Mutations in a nanobody modelled against nuclear transport factor 2

The target is nuclear transport factor 2 from Dictyostelium, a member of the protein family that carries Ran into the nucleus. Its site spans strands, loops and part of a helix, and mixes hydrophobic and charged side chains. The binder is a 113-residue nanobody. All structures and outcomes here are computed by a prediction model, so real binding may differ.

Target sequence: MQSVDPQVVGVGKQFVEHYYGIFDSNRAGLTQIYQQQTTLTWEGKFLSGADAIVKHIVELPFQQTNRKINSIDCQQTYQPGIMITVTGTLIIDGEAKNQLKFVQVFNLASNNGSFLLINDFFRLVLD

Starting nanobody sequence: DVQLQASGGGSVQAGGSLRLSCVASQNLSRFFSLGWYRQVPGSQRERVALILAGYLFYAGSVEGRFTISRDNAKNSIYLQMNNLKPEDSAVYYCRADGDDVYWGQGTQVTVSS

Numbering is sequential along each chain and follows no antibody scheme. Every mutation is in the binder, and each variant is compared with the parent sequence, the best design up to that point. Initially, the binder's CDR1 meets the target around Trp42, CDR2 lies over Phe62, Leu100 and Leu124, and CDR3 reaches Lys45 and Glu59.

The first variant, L56I in CDR2 with D97E in CDR3, scores below the parent sequence. The longer Glu97 forms a salt bridge with target Lys45, but position 56 loses its backbone hydrogen bond to target Asn98. Binder Phe32 also loses its packing against target His56 and Leu60, and framework Arg47 its salt bridge with target Glu95. These losses may outweigh the new charge pair.

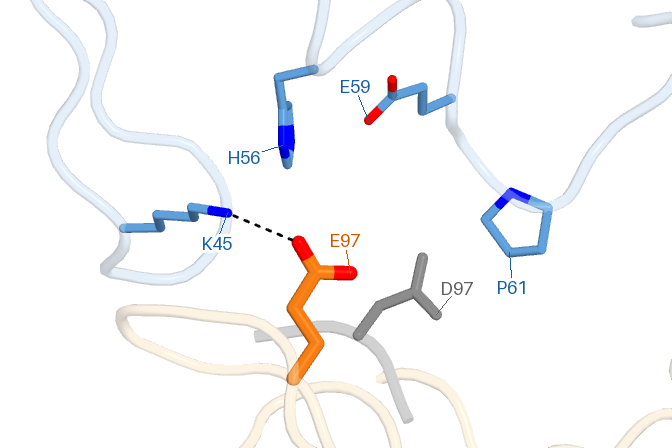
D97E near target Lys45, His56, Glu59 and Pro61, with the old side chain gray, the new one orange and target residues blue. Here and below, any dashes link polar atoms that lie close in one sampled model; a bond that most other predictions lack is treated as absent in the text.

Combining L52F and Y55F in CDR2 is predicted to destabilize the complex severely, and no reliable pose emerges. In the parent, Leu52 rests on target Phe62 and Leu124, while Tyr55 lies against target Leu100 and Leu126 and hydrogen bonds to the backbone of Lys101 and Val125. Crowding by the ring at 52, loss of the hydroxyl at 55, or both could be responsible.

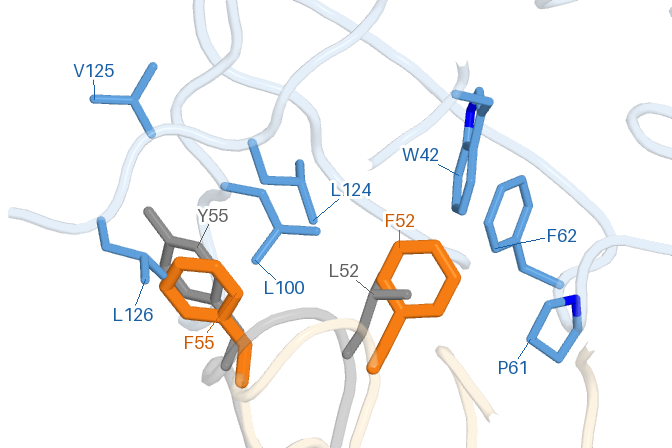
L52F and Y55F with target Phe62, Leu100, Leu124, Val125 and Leu126.

G98D in CDR3 is far inferior by the score. Gly98 makes a backbone hydrogen bond to target Lys45, whereas the variant cannot be placed on the target with confidence. The loop may need glycine's flexibility in this sequence background, but there are no contacts to check this against.

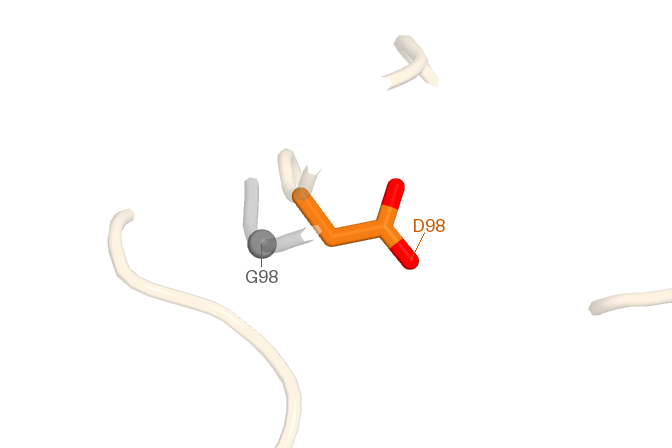
G98D, with no target residue close enough to be drawn.

F32W in CDR1 together with L52M in CDR2 scores above the parent sequence. Trp32 keeps the phenylalanine's contacts with target Trp42, Glu43, His56 and Leu60, and its larger ring also reaches Pro61. The flexible Met52 covers target Phe62 and Leu124 as leucine did. The gain comes despite loss of the salt bridge from binder Arg47 to target Glu95 and the backbone bond from binder Leu56 to target Asn98. Fuller packing is a plausible cause, though neither mutation is tested alone. Both are carried forward.

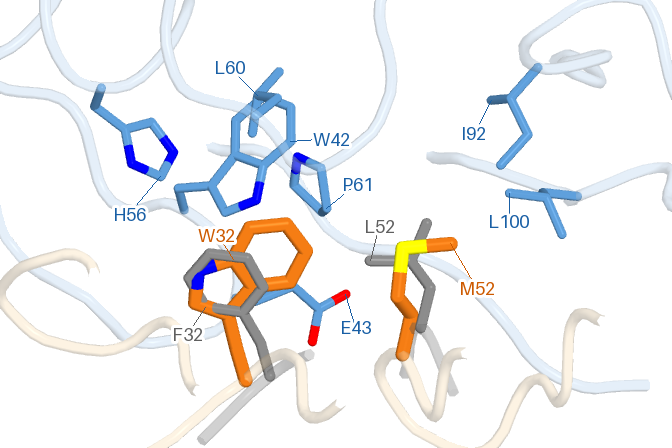
F32W and L52M among target Trp42, Glu43, His56, Leu60, Pro61 and Leu100.

With S33G in CDR1, the score falls below that of the new parent. Ser33 only grazes target Pro61, and glycine makes no lasting contact. Binder Leu56 regains its bond to target Asn98 and binder Asp97 settles against target Pro61, so the contacts do not explain the decline. Glycine may leave the backbone beside Trp32 too mobile.

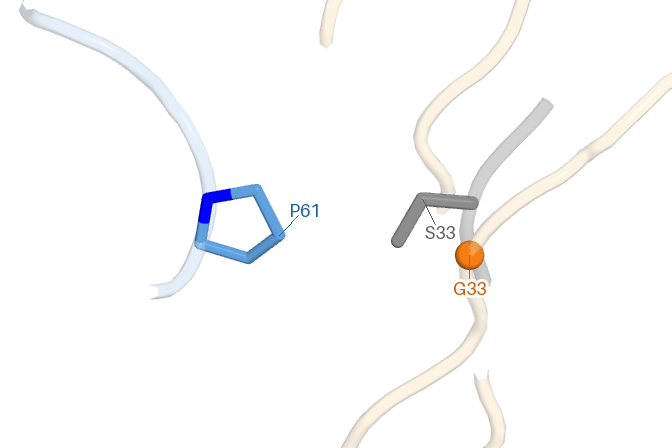
S33G beside target Pro61.

The pair L56I and G98D is predicted to stabilize the complex, and both enter the parent sequence. Ile56, like leucine, just brushes target Asn98. Asp98 lies against target Lys45, where an acidic group suits the positive charge, although no salt bridge is seen. The backbone bond to that lysine now comes from binder Arg30 instead of residues 98 and 99, and binder Asp99 packs against target Leu47. Both mutations appeared earlier in poorer variants, so their effects seem to depend on the surrounding sequence.

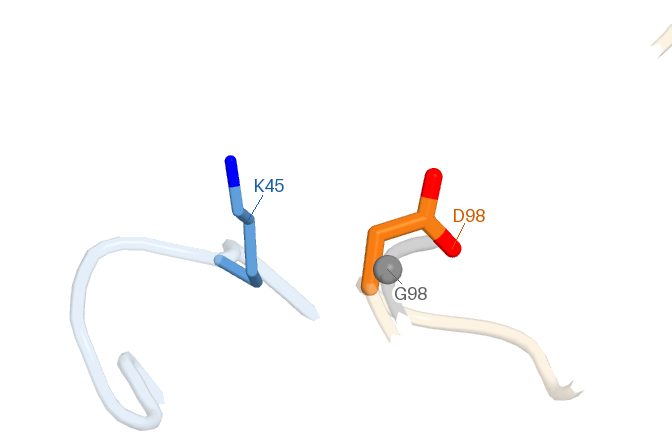
G98D next to target Lys45.

R30D in CDR1 scores far below the parent sequence. Arg30 hydrogen bonds through its backbone to target Lys45, while Asp30 hardly reaches it. Although the charge reversal might seem to suit a lysine, it may shift the loop or repel the acidic CDR3.

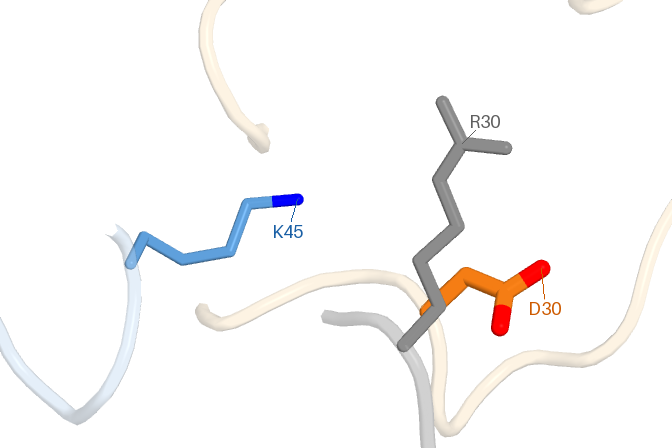
R30D near target Lys45.

A variant carrying W32I and D98K is also far inferior by the score. The smaller Ile32 touches target Trp42 and Lys45 but gives up Glu43, His56, Leu60 and Pro61. Lys98 makes a backbone bond to target Lys45 while bringing a like charge near it. The contacts of binder Arg30 and Asp99 disappear, and a new salt bridge from binder Asp97 to target Lys45 does not compensate. Lost aromatic packing and charge repulsion could both contribute.

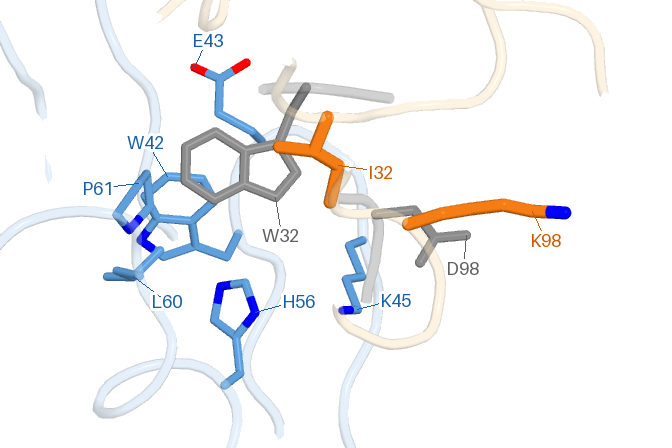
W32I and D98K with target Trp42, Glu43, Lys45, His56, Leu60 and Pro61.

Y55N with Y58D, both in CDR2, is predicted to destabilize the complex strongly. Tyr55 by now packs against target Leu100, Leu124, Val125 and Leu126 and bonds to the backbone of Lys101 and Val125. The short Asn55 retains only Leu100. Position 58 stays at the margin, near target Glu95, with either side chain. The contacts therefore point to position 55, although the added negative charge may also matter.

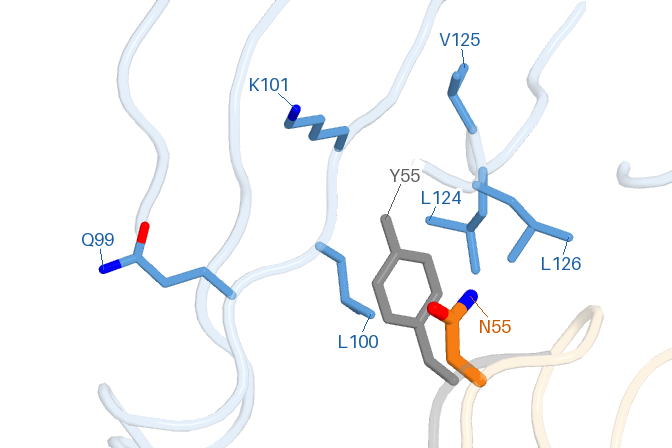
Y55N with target Leu100, Lys101, Leu124, Val125 and Leu126.

Introducing A53Y in CDR2 and D99Y in CDR3 gives a score far below the parent's, with no dependable pose. Ala53 normally sits against target Leu124, and Asp99 against target Leu47. One or both sites may lack room for a tyrosine ring.

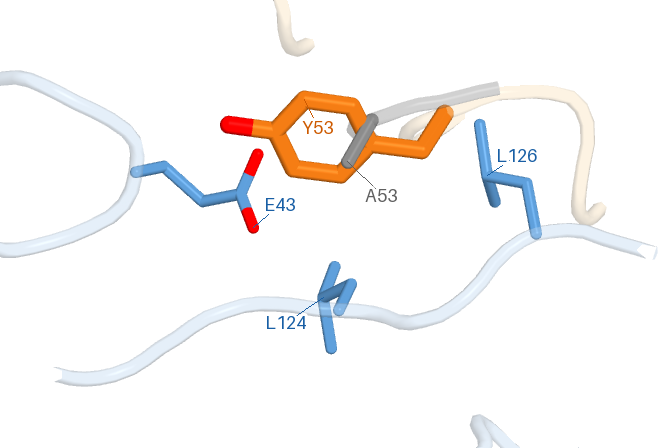
A53Y near target Glu43, Leu124 and Leu126.

The single mutation F57L in CDR2 is superior by the score and is carried forward. Leu57 contacts the same target residues as phenylalanine: Ile92, Asn98 and Leu100. Around it, binder Arg47 recovers its salt bridge with target Glu95, binder Ala53 reaches target Glu43, and framework Glu63 packs against target Lys97. The smaller hydrophobic side chain probably lets this face of the nanobody seat more closely.

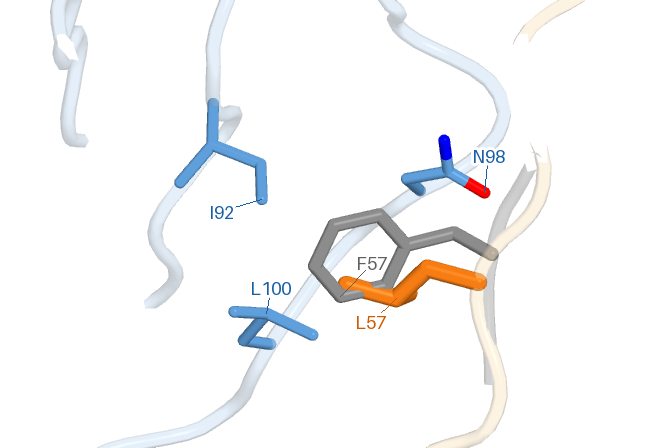
F57L against target Ile92, Asn98 and Leu100.

R95H and D100E, both in CDR3, together score far below the parent sequence. Arg95 hydrogen bonds to the backbone of target Glu59 and lies against Pro61, but the shorter histidine only skims the proline. Glu100 loses the aspartate's salt bridge with target Lys55, along with its unfavorable proximity to Glu59. Contacts also vanish between binder Trp32 and target His56, binder Tyr37 and the target Pro61 backbone, and binder Asp99 and target Leu47, suggesting a wider loosening.

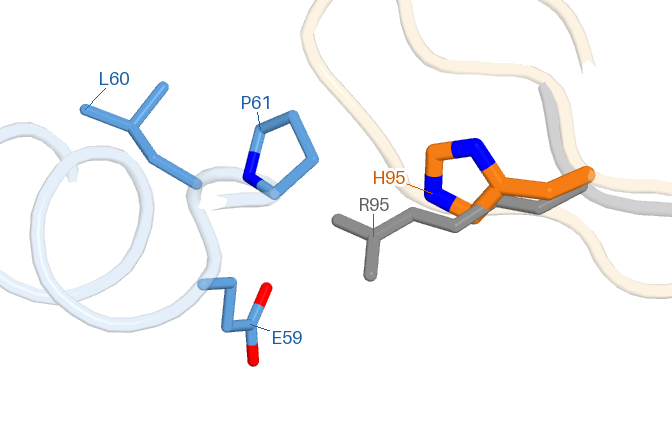
R95H with target Glu59, Leu60 and Pro61.

For A53M in CDR2 with V101P in CDR3, the prediction is a large destabilization. Met53 touches target Glu43 and Leu124 as alanine does, but neighboring Met52 loses its hold on Leu124. Pro101 makes closer contact with target Glu59 than valine does. These modest changes do not fully explain the drop, which may reflect crowding at 53 or a backbone constrained by proline.

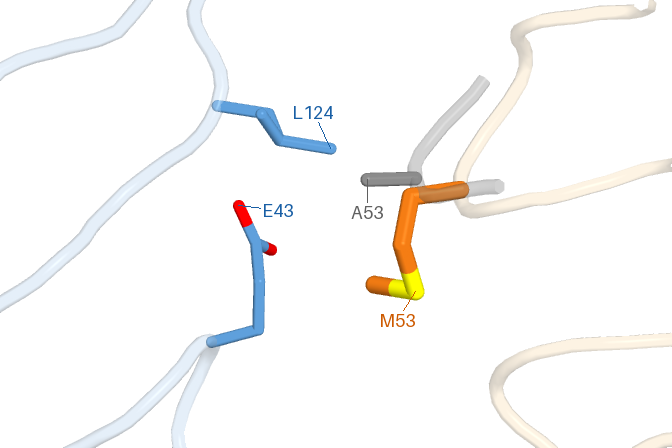
A53M beside target Glu43 and Leu124.

S29D in CDR1 scores about level with the parent sequence and is not retained. Ser29 makes only glancing contact with target Lys45, and aspartate forms no persistent interaction, so its charge appears to go unused.

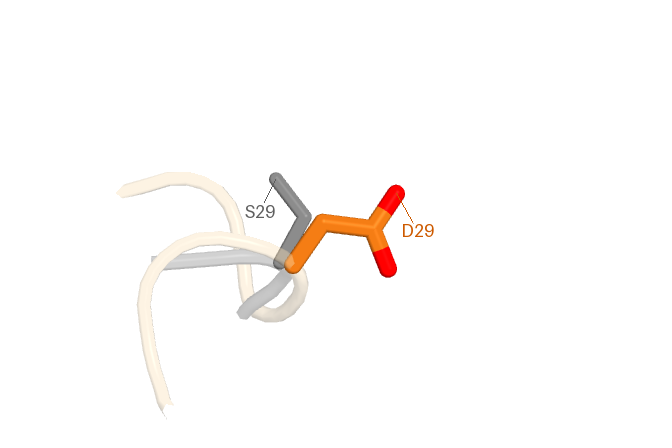
S29D, with no target residue within drawing range.

L50F in CDR2 with D99S in CDR3 leaves the score essentially unchanged, and the parent stands. Phe50 still rests on target Pro61, and Ser99 on target Leu47. Binder Met52 trades target Leu124 for Pro61, binder Arg47 gains target Ile92, and binder Asp100 loses both the attraction of target Lys55 and the repulsion of Glu59. The gains and losses may cancel.

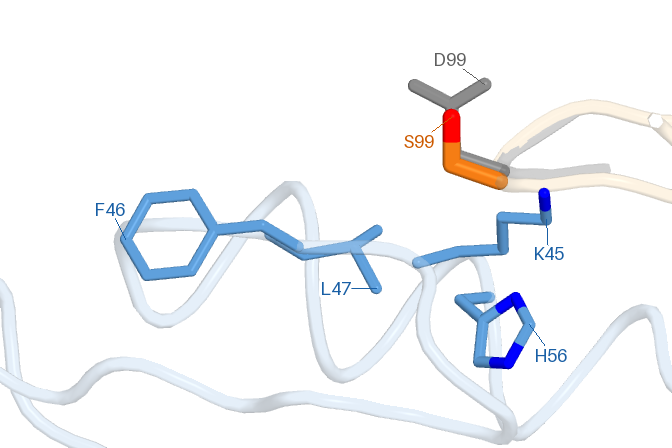
D99S with target Lys45, Phe46, Leu47 and His56.

S29Y is neither superior nor inferior by the score, and is also set aside. The tyrosine finds no stable partner in place of serine's slight contact with target Lys45, consistent with position 29 lying outside the working interface.

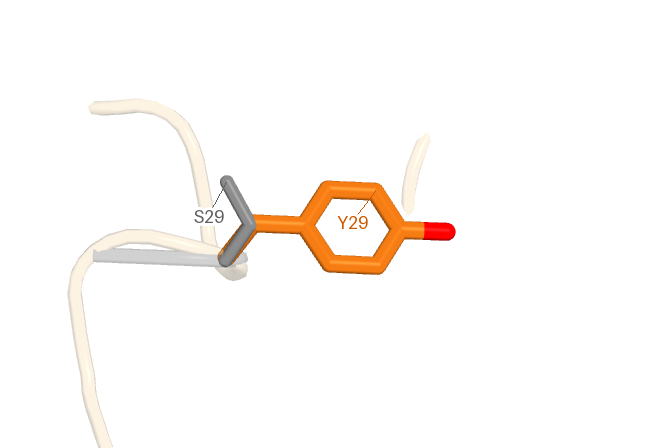
S29Y, with no target residue near enough to appear.

D98M scores below the parent sequence. Methionine largely loses the aspartate's contact with target Lys45, while binder Ala53 parts from target Glu43 and binder Asp99 from target Leu47. In this background, a short acidic side chain appears to position CDR3 beside the lysine better than a hydrophobic one.

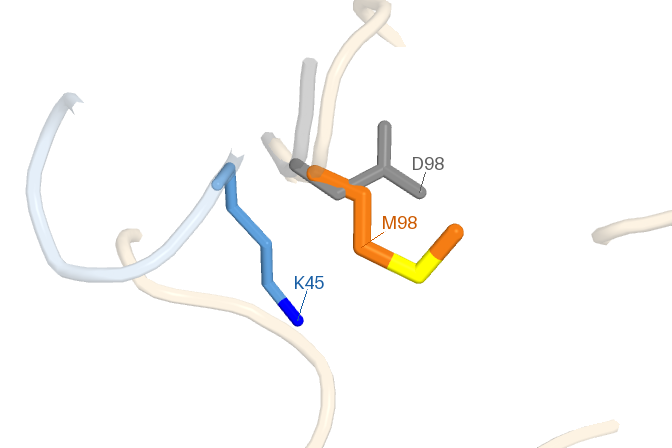
D98M near target Lys45.

A59D in CDR2 has little effect on the predicted stability and is not kept. It replaces a marginal contact with target Glu95 by a like charge, and binder Arg47 loses its salt bridge to that glutamate. This particular bridge therefore seems dispensable.

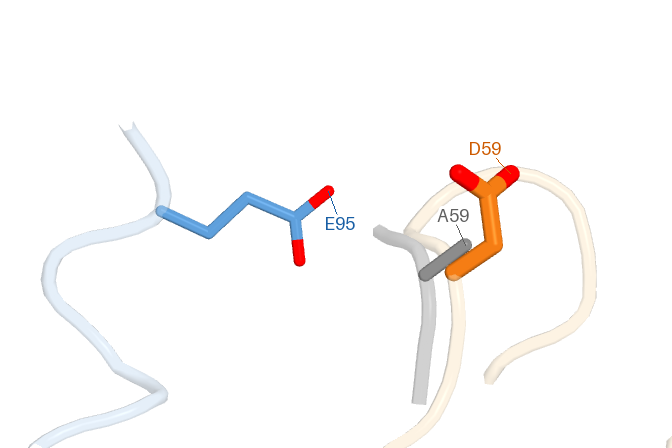
A59D beside target Glu95.

The best design overall carries F32W, L52M, L56I, F57L and G98D. It scores far above the starting nanobody, and its interface is predicted with confidence.

Final sequence: DVQLQASGGGSVQAGGSLRLSCVASQNLSRFWSLGWYRQVPGSQRERVALIMAGYILYAGSVEGRFTISRDNAKNSIYLQMNNLKPEDSAVYYCRADDDDVYWGQGTQVTVSS

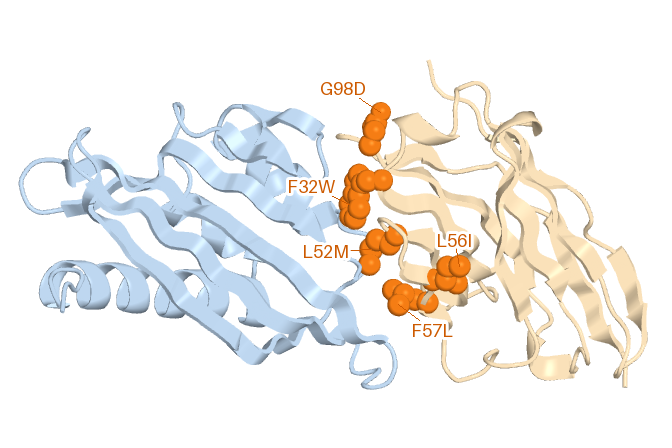
The final complex, with the target pale blue, the binder pale orange and side chains that differ from the start as orange spheres.

The predictions favor a binder with well-fitted hydrophobic side chains across CDR1 and CDR2. These are a large aromatic at 32, spanning target Trp42, His56, Leu60 and Pro61, methionine at 52 over target Phe62 and Leu124, and a small residue at 53. Tyrosine at 55 supplies both packing and backbone hydrogen bonds around target Leu100 and Val125, and leucine is preferred to phenylalanine at 57, against target Ile92 and Leu100. Except at 57, these preferences are inferred from paired mutations.

Among the polar contacts, the predictions favor keeping Arg95 on the backbone of target Glu59, and Arg30 and Asp98 beside target Lys45, with Asp98 favorable only in the background containing Trp32, Met52 and Ile56. Framework Tyr37, Arg47 and Glu63 complete the modelled interface at target Pro61, Asp93 and Lys97, respectively. Positions 29 and 59 tolerate the changes tried, as do 50 and 99 in the L50F and D99S pair. The features to avoid, judging by the lower-scoring variants, are aspartate at 30, a smaller side chain at 32, glycine at 33, bulk at 53, loss of tyrosine at 55 or arginine at 95, and a basic or hydrophobic residue at 98.